# Side-chain changes in a minibinder designed against L-rhamnose mutarotase

Target, L-rhamnose mutarotase from Georgenia faecalis: MAGELTAFMYVLEDGAGEEYDARHAQVWPEIVELMRGAGVEWYRLWRRDALVVGLMSSREPFRTTHDFLATHPVQVAWSGTMAHLFRETTDADGAPLVLREVFDLAHP

Starting binder, 82 residues: GLSREDREAFLKMLRGLYERLKREGEFDEEKGKEYKRIVREVVKKYLANKLSKEKIEEIMEAEKRLPAEEFYKFVEELIESQ

Predicted complex (target, then binder):
């Protein structure tokens, strides 16, 4: 990968998974364009029940890219339409729920 | 005023969100409140440091008083003039 790789998570409200999946089957084209224009090179989300795990690679550091996206009008609007699905998206300090890497086979 | 890029980005959001919510069914009171709430959040997160405090206050007052379609047109005209 050409950029920084970061794993993160969200926690959904109980029972929100089917709606979450359905909405992500129709992500706004404007969101896709925004992410690519912000330098996101690779982005996938997985879900099991209320747990969503994501993996993002971007040309700039994760926090730089995240902070740009989190305040962009299109992103705020997109997130706003789904706000009712989420129970937890940030920690107590308002930071994204980034996952700590605990093992990398390529660099054991 | 707003840069051309900031004005275009905000207007794209404003119009696009309105059209999407209107297509999802009848634009009732609850959808109207949702629309205005989201637009207010975008204003606070994106425009707070890009418009005068007076213009921000005008938008916030309009949100309290206007139904969603009138709010949409008010904000659209205000932003286009920036």
């Amino acid at each position: 990968m050409a950029g920084e790789l970061t794993a993160f998570m969200y926690v959904l409200e109980d029972g929100a998974g089917e709606e979450y999946d359905a909405r992500h089957a129709q992500v706004w084209p404007e969101i896709v364009e925004l992410m690519r224009g912000a330098g996101v090179e690779w982005y996938r989300l997985w879900r099991r029940d209320a747990l969503v795990v994501g993996l993002m690679s971007s040309r700039e550091p994760f926090r730089t890219t995240h902070d740009f996206l989190a305040t962009h009008p299109v992103q705020v609007a997109w997130s706003g339409t789904m706000a009712h699905l989420f129970r937890e998206t940030t920690d107590a300090d308002g930071a994204p729920l980034v996952l700590r890497e605990v093992f990398d086979l390529a660099h054991p | 005023g707003l840069s051309r890029e900031d004005r275009e980005a905000f207007l794209k959001m404003l119009r696009g969100l309105y059209e999407r919510l209107k297509r999802e069914g009848e634009f009732d009171e609850e959808k109207g409140k949702e629309y205005k709430r989201i637009v207010r959040e975008v204003v606070k997160k994106y425009l707070a440091n890009k418009l005068s405090k007076e213009k921000i206050e005008e938008i916030m007052e309009a949100e309290k008083r206007l139904p969603a379609e009138e709010f949409y047109k008010f904000v659209e005209e205000l932003i286009e003039s920036q």

The site on the target has two parts. One is a mostly helical stretch from Ala70 to Ala83, where Pro73, Val74, Val76, Ala77, Gly80 and Thr81 form a largely nonpolar surface of small residues. The other comprises the loop residue Trp28 and the start of the following helix, including the acidic Glu30. The binder approaches with its first two helices.

All structures and binding effects described here are computed, and none is measured. Each mutant is made from the current lead, the best design up to that point, and is compared with it. Changes are always in the binder.

## 1. R20V+E34Q

Arg20, in binder helix 1, lies against target Trp28 and forms a salt bridge with target Glu30. Glu34, in helix 2, only grazes target Thr81. Changing both is predicted to weaken binding greatly, and the starting design remains the lead.

The mutant has no reliably modelled position on the target. Valine carries no charge and has little of arginine's reach, so losing the Trp28 and Glu30 contacts is a plausible cause, although E34Q may also contribute.

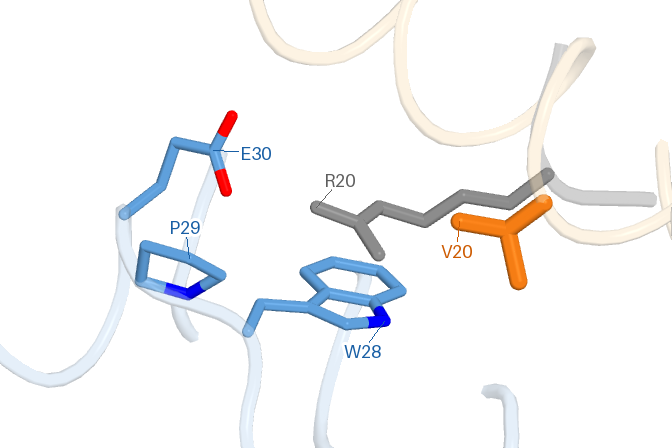
R20V near target Trp28, Pro29 and Glu30, with the old side chain in gray, the new one in orange and target residues in blue, as in all the close-ups. In every panel, a dashed line is a polar contact in that particular model; the text counts only contacts that most of the models share.

## 2. K12E

Lys12, in binder helix 1, forms a salt bridge with target Glu33, and the change reverses its charge. The mutant ranks better and becomes the current lead.

Glu12 gives up the salt bridge and rests against target Val74, with its carboxylate near the like-charged target Glu30. The nonpolar contact may help, and exposed salt bridges often contribute little because water competes for both partners. Even so, the contacts do not fully explain the gain.

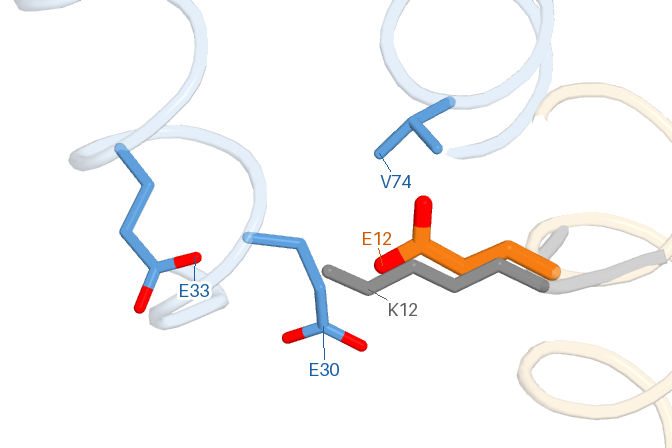
K12E with target Glu30, Glu33 and Val74.

## 3. R37Q

Arg37, in binder helix 2, donates a hydrogen bond to the backbone of target Gly80. With glutamine here, predicted affinity is much lower, and the change is not kept.

Gln37 makes no lasting contact with the target, and binder Glu12 no longer sits near target Glu30. Glycine leaves the backbone accessible, and arginine's long side chain can reach it. Glutamine also donates hydrogen bonds but is probably too short to do so here.

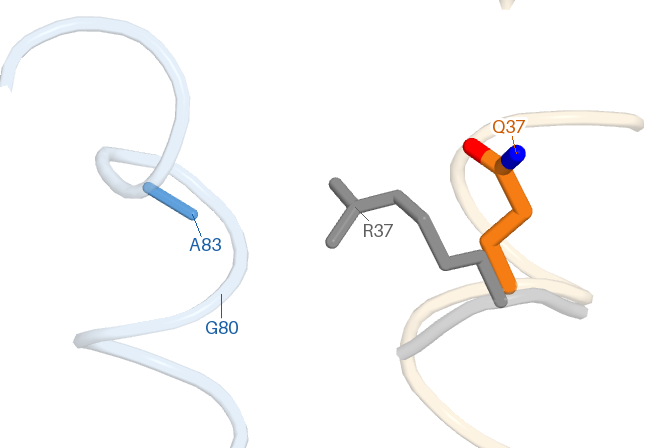
R37Q with target Gly80 and Ala83.

## 4. I38T

Ile38, in binder helix 2, covers target Ala77, Gly80 and Thr81. Threonine at this position is predicted to be highly damaging, so the lead stays as it is.

No well-defined complex emerges. Threonine keeps the branched shape of isoleucine but is shorter and carries a hydroxyl. It probably fills the shallow space over these small target residues less well, while placing a polar group where water is scarce.

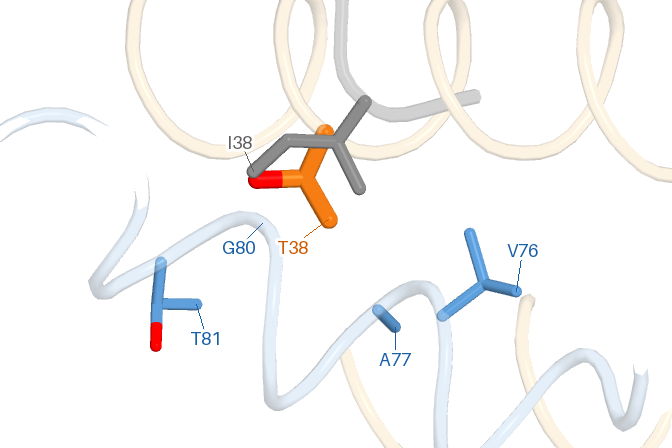
I38T with target Val76, Ala77, Gly80 and Thr81.

## 5. I38V

Binder Ile38, with its contacts to target Ala77, Gly80 and Thr81, is here shortened by a single carbon. This mutant ranks far worse than the current lead and is set aside.

Val38 touches the same target residues. Binder Val42 now also meets target Ala77, and binder Glu12 is no longer close to target Glu30. The contacts alone do not account for so large a drop, but looser filling of the same space could. Since valine is nonpolar, the result suggests that size matters here as well as chemistry.

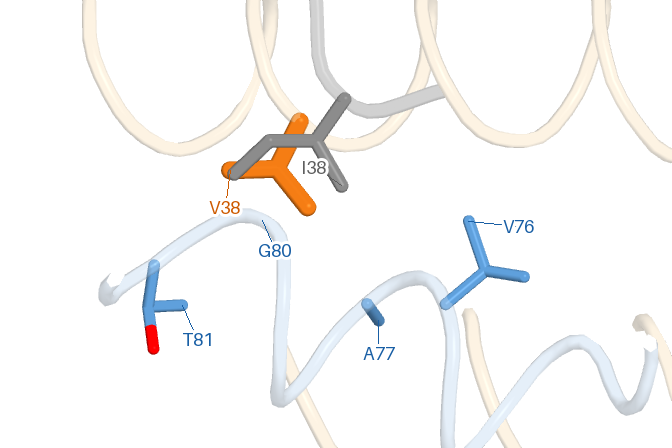
I38V with target Val76, Ala77, Gly80 and Thr81.

## 6. R20Y+E34Q

Tyrosine replaces binder Arg20, the partner of target Trp28 and Glu30, and glutamine replaces binder Glu34 at the edge of target Thr81. The mutant is expected to be a much weaker binder, and neither change is retained.

Its placement on the target is uncertain. An aromatic ring could in principle lie against tryptophan, but like valine it cannot form the salt bridge. Both mutants at position 20 also carry E34Q, so the importance of Arg20 remains an inference.

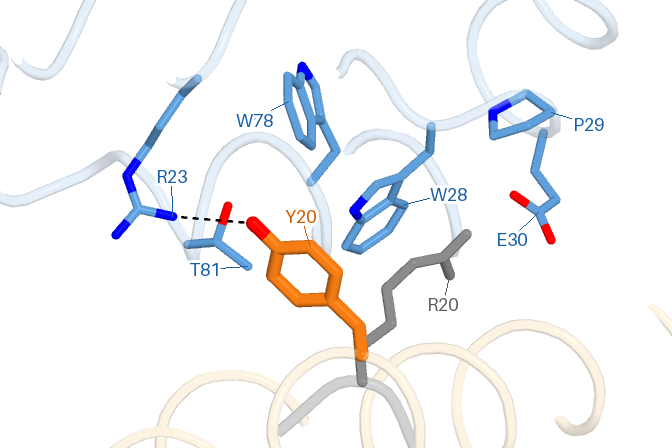
R20Y with target Arg23, Trp28, Pro29, Glu30, Trp78 and Thr81.

## 7. I38Y

A large aromatic side chain takes the place of binder Ile38, over target Ala77, Gly80 and Thr81. The change is predicted to weaken binding severely and is discarded.

The model finds no convincing way to dock this mutant. Tyrosine is probably too bulky for the gap between the binder and target helices. Together with threonine and valine, it suggests a closely fitted space that accepts neither smaller nor much larger residues.

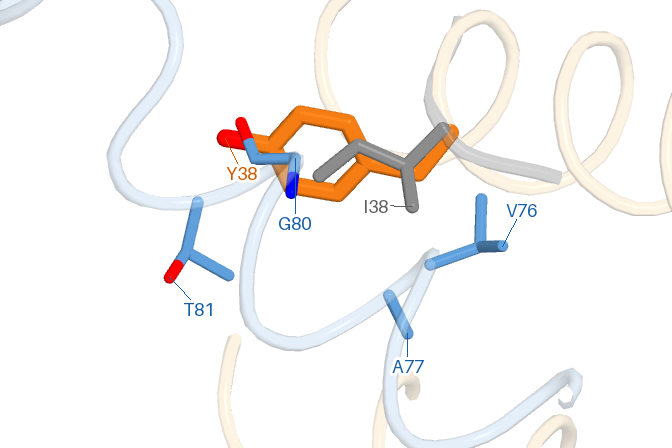
I38Y laid onto the earlier design's pose, with target Val76, Ala77, Gly80 and Thr81.

## 8. M13F

Met13, in binder helix 1, nestles among target Pro73, Val74 and Ala77. Predicted affinity is far lower with phenylalanine, and the lead keeps its methionine.

The bound arrangement is no longer dependable. Both residues are hydrophobic, so shape is the likelier problem: methionine can bend to follow an uneven surface, whereas a wide, rigid ring may hold the helices apart.

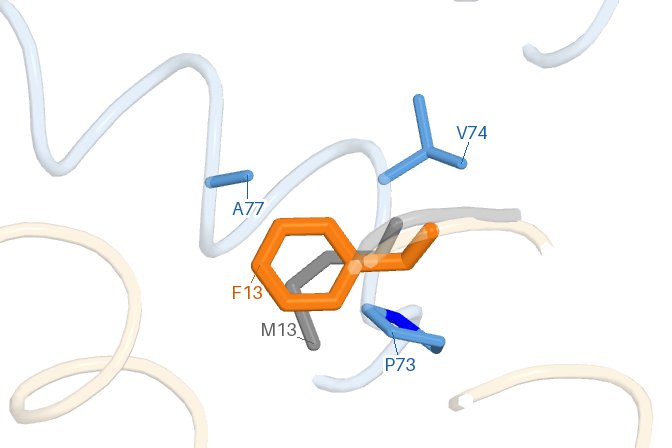
M13F with target Pro73, Val74 and Ala77.

## 9. Y46F

Tyr46, in binder helix 2, rests against target Pro73, and the change removes only its hydroxyl. This is predicted to strengthen binding, making K12E+Y46F the current lead.

Phe46 keeps the contact with Pro73. Aromatic rings sit well against proline, and the tyrosine has no evident hydrogen-bond partner on the target. Removing the hydroxyl may therefore spare the cost of partly burying a polar group while preserving the useful ring.

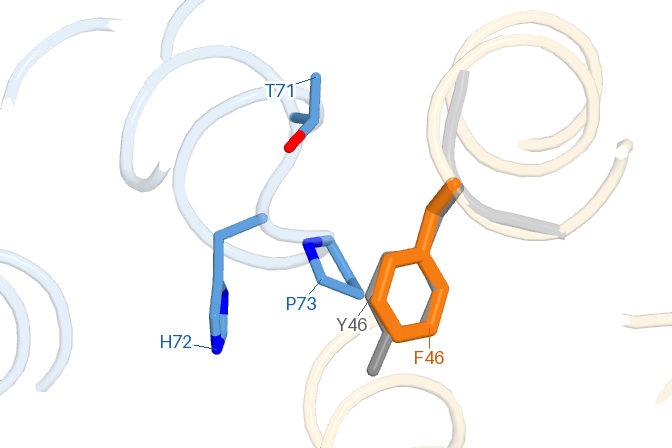
Y46F with target Thr71, His72 and Pro73.

## 10. F46D

Aspartate replaces binder Phe46, the ring that lies on target Pro73. The mutant ranks far below the current lead, which retains Phe46.

No credible binding mode is obtained. Aspartate is short and charged, so it probably leaves the proline uncovered and is costly to strip of water next to this nonpolar surface.

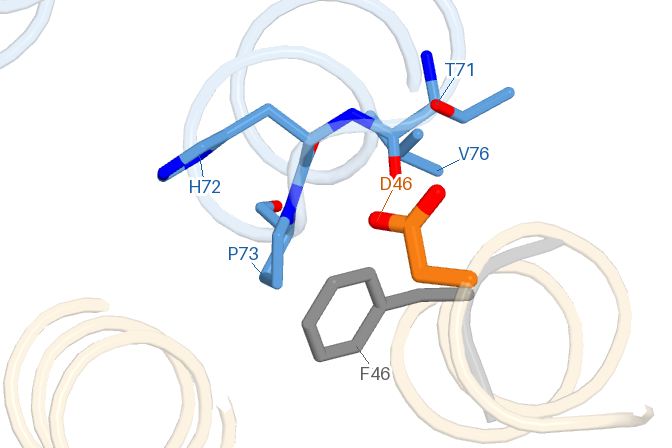
F46D laid onto the earlier design's pose, with target Thr71, His72, Pro73 and Val76.

## 11. Y35F+I56V

Neither Tyr35, in binder helix 2, nor Ile56, in helix 3, is in sustained contact with the target. The pair of changes is predicted to be advantageous, and both join K12E and Y46F in the current lead.

Phe35 and Val56 do not engage the target either, so interface contacts do not explain the improvement. The changes may adjust how the binder's own helices fit together and present the binding face. Their separate contributions are unknown.

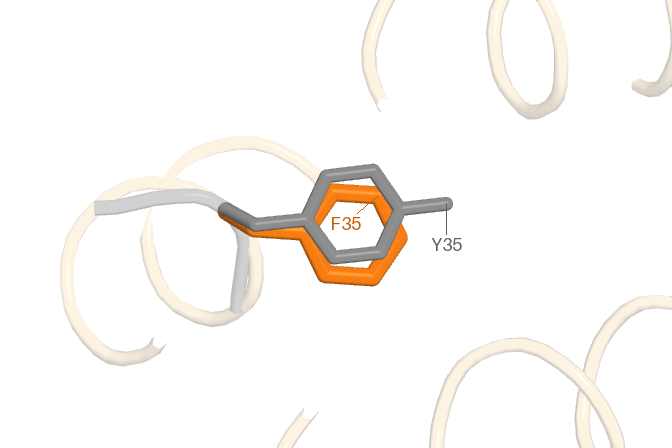
Y35F, with no target residue close enough to be drawn.

## 12. V42M

Val42, in binder helix 2, sits against target Pro73 and Val76. With methionine in its place, the design is expected to be a far weaker binder, and the change is dropped.

The mutant does not settle into a clear position on the target. Methionine is nonpolar but longer than valine, and the helices probably approach too closely here to accommodate it.

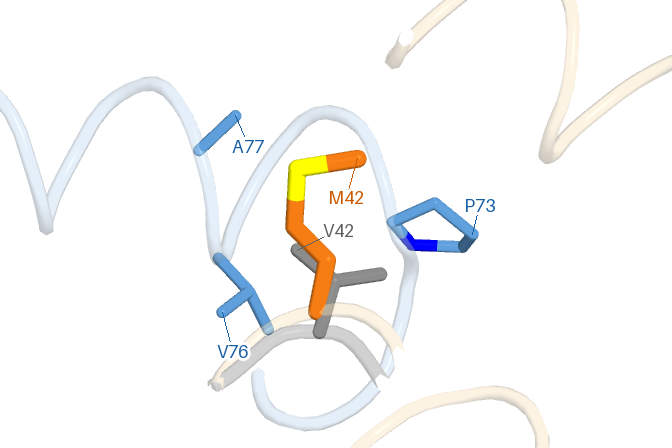
V42M laid onto the earlier design's pose, with target Pro73, Val76 and Ala77.

## 13. L21M

Leu21, in binder helix 1, makes no consistent contact with the target. Methionine is predicted to be tolerated: the mutant ranks about level with the current lead and does not replace it.

Met21 also stays clear of the target. Nearby, binder Leu17 regains a contact with target Trp28 that it has in the starting design, without evident benefit. Exchanging similar hydrophobic residues off the interface seems to matter little here.

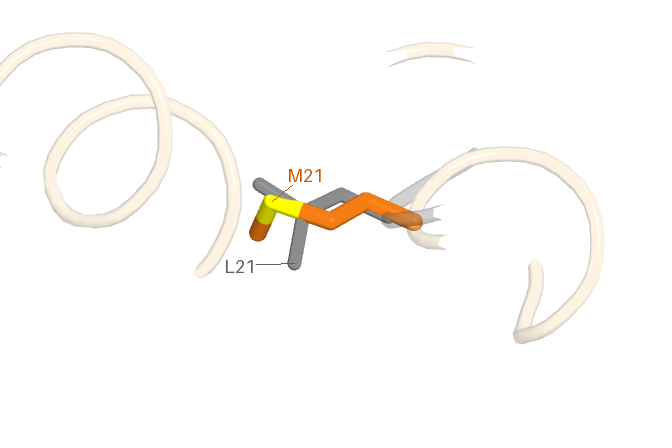
L21M, with no target residue close enough to be drawn.

## 14. I38V+E41K

Binder Ile38 covers target Ala77, Gly80 and Thr81, while Glu41, one turn along helix 2, leans on target Val76. The double mutant has lower predicted affinity and is not carried forward.

Val38 and Lys41 touch the same target residues as their predecessors, with lysine presumably using its hydrocarbon stem. The loss is consistent with valine underfilling position 38. It is milder than with I38V alone, but the lead has changed in between, so the difference cannot be credited to E41K.

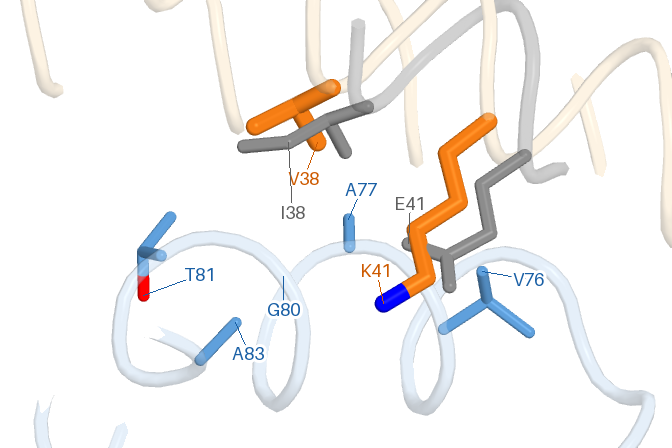
I38V+E41K with target Val76, Ala77, Gly80, Thr81 and Ala83.

## 15. E30K+V42A

The binder's own Glu30, in helix 2, has no regular partner on the target, whereas binder Val42 meets target Pro73 and Val76. Predicted affinity is essentially unchanged, and the current lead stands.

Lys30 remains out of contact. Ala42 still touches Val76 but loses Pro73, which binder Phe10 now reaches, perhaps compensating. Position 42 appears to accept a smaller residue more readily than a larger one, although alanine is seen only alongside E30K.

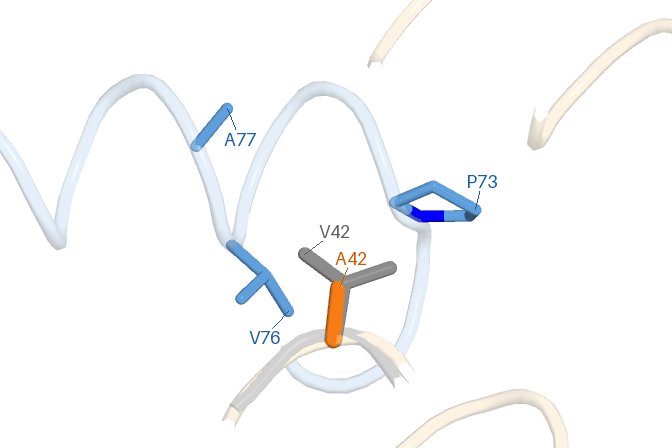
V42A with target Pro73, Val76 and Ala77.

## 16. F46K

Lysine replaces binder Phe46, which lies against target Pro73. The change is predicted to be strongly damaging and is rejected.

The binder shifts on the target. Lys46 hydrogen-bonds to the backbone of target Ala70 and touches Val76. Binder Glu12 now meets target Pro73, binder Leu17 meets Ala77, and binder Met13 trades Val74 for Val76. Binder Arg37 loses its hydrogen bond to target Gly80, and binder Ile38 loses Ala77. The new contacts apparently do not repay these losses. As with aspartate, the result suggests that a ring on Pro73 helps hold the whole interface in register.

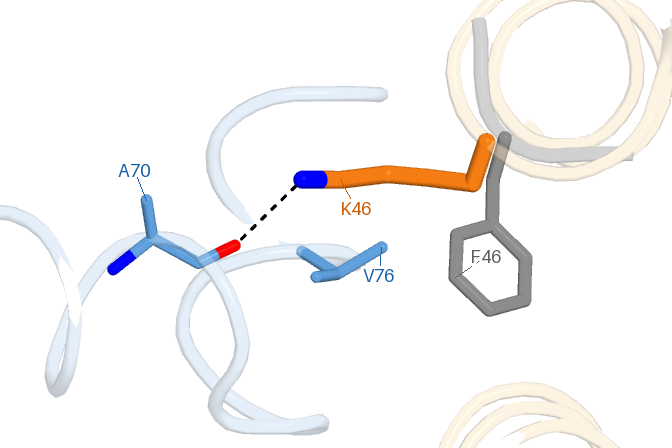
F46K with target Ala70 and Val76, the old binder laid onto the new pose.

## 17. K31L+N49Q

Lys31, in binder helix 2, and Asn49, in the loop that follows it, have no persistent target contacts. The mutant ranks about the same as the current lead, and neither change is adopted.

Leu31 and Gln49 likewise stay off the target, which probably explains the lack of effect.

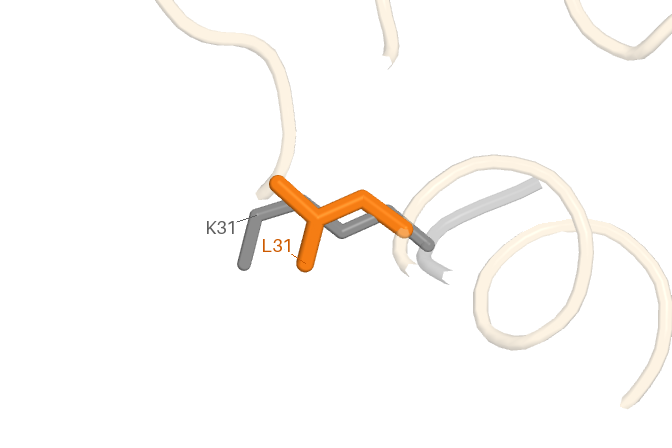
K31L, with no target residue close enough to be drawn.

## Final design and requirements of the site

The best design overall is K12E+Y35F+Y46F+I56V. It ranks far better than the starting binder, and its interface is predicted with confidence.

Final sequence: GLSREDREAFLEMLRGLYERLKREGEFDEEKGKEFKRIVREVVKKFLANKLSKEKVEEIMEAEKRLPAEEFYKFVEELIESQ

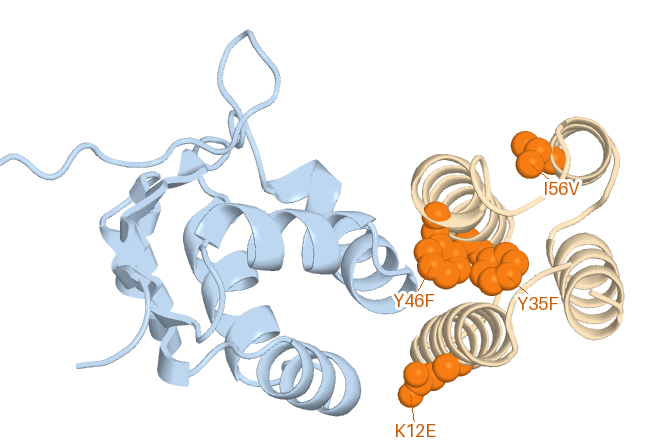
The whole final complex, with the target in pale blue, the binder in pale orange and the side chains that differ from the start as orange spheres.

The predictions favor closely fitted nonpolar side chains along the target surface from Pro73 to Thr81. Binder position 38 prefers isoleucine over target Ala77, Gly80 and Thr81, and position 13 prefers flexible methionine against Pro73, Val74 and Ala77. Position 46 does best with phenylalanine on Pro73, and position 42 suits a small residue such as valine. Binder Ala9 also touches Pro73, while binder Glu41 and Lys45 flank target Val76.

At the edges, the predictions favor long polar side chains: binder Arg37 for the backbone of target Gly80, and probably binder Arg20 for target Trp28 and Glu30. Glutamate is preferred to lysine at binder position 12 despite the acidic target residues nearby, and the Phe35 and Val56 pair helps without touching the target. The changes to avoid, on these predictions, are added bulk at binder positions 13, 38 and 42, a smaller residue at 38, a charge at 46, and shortening Arg37 to glutamine.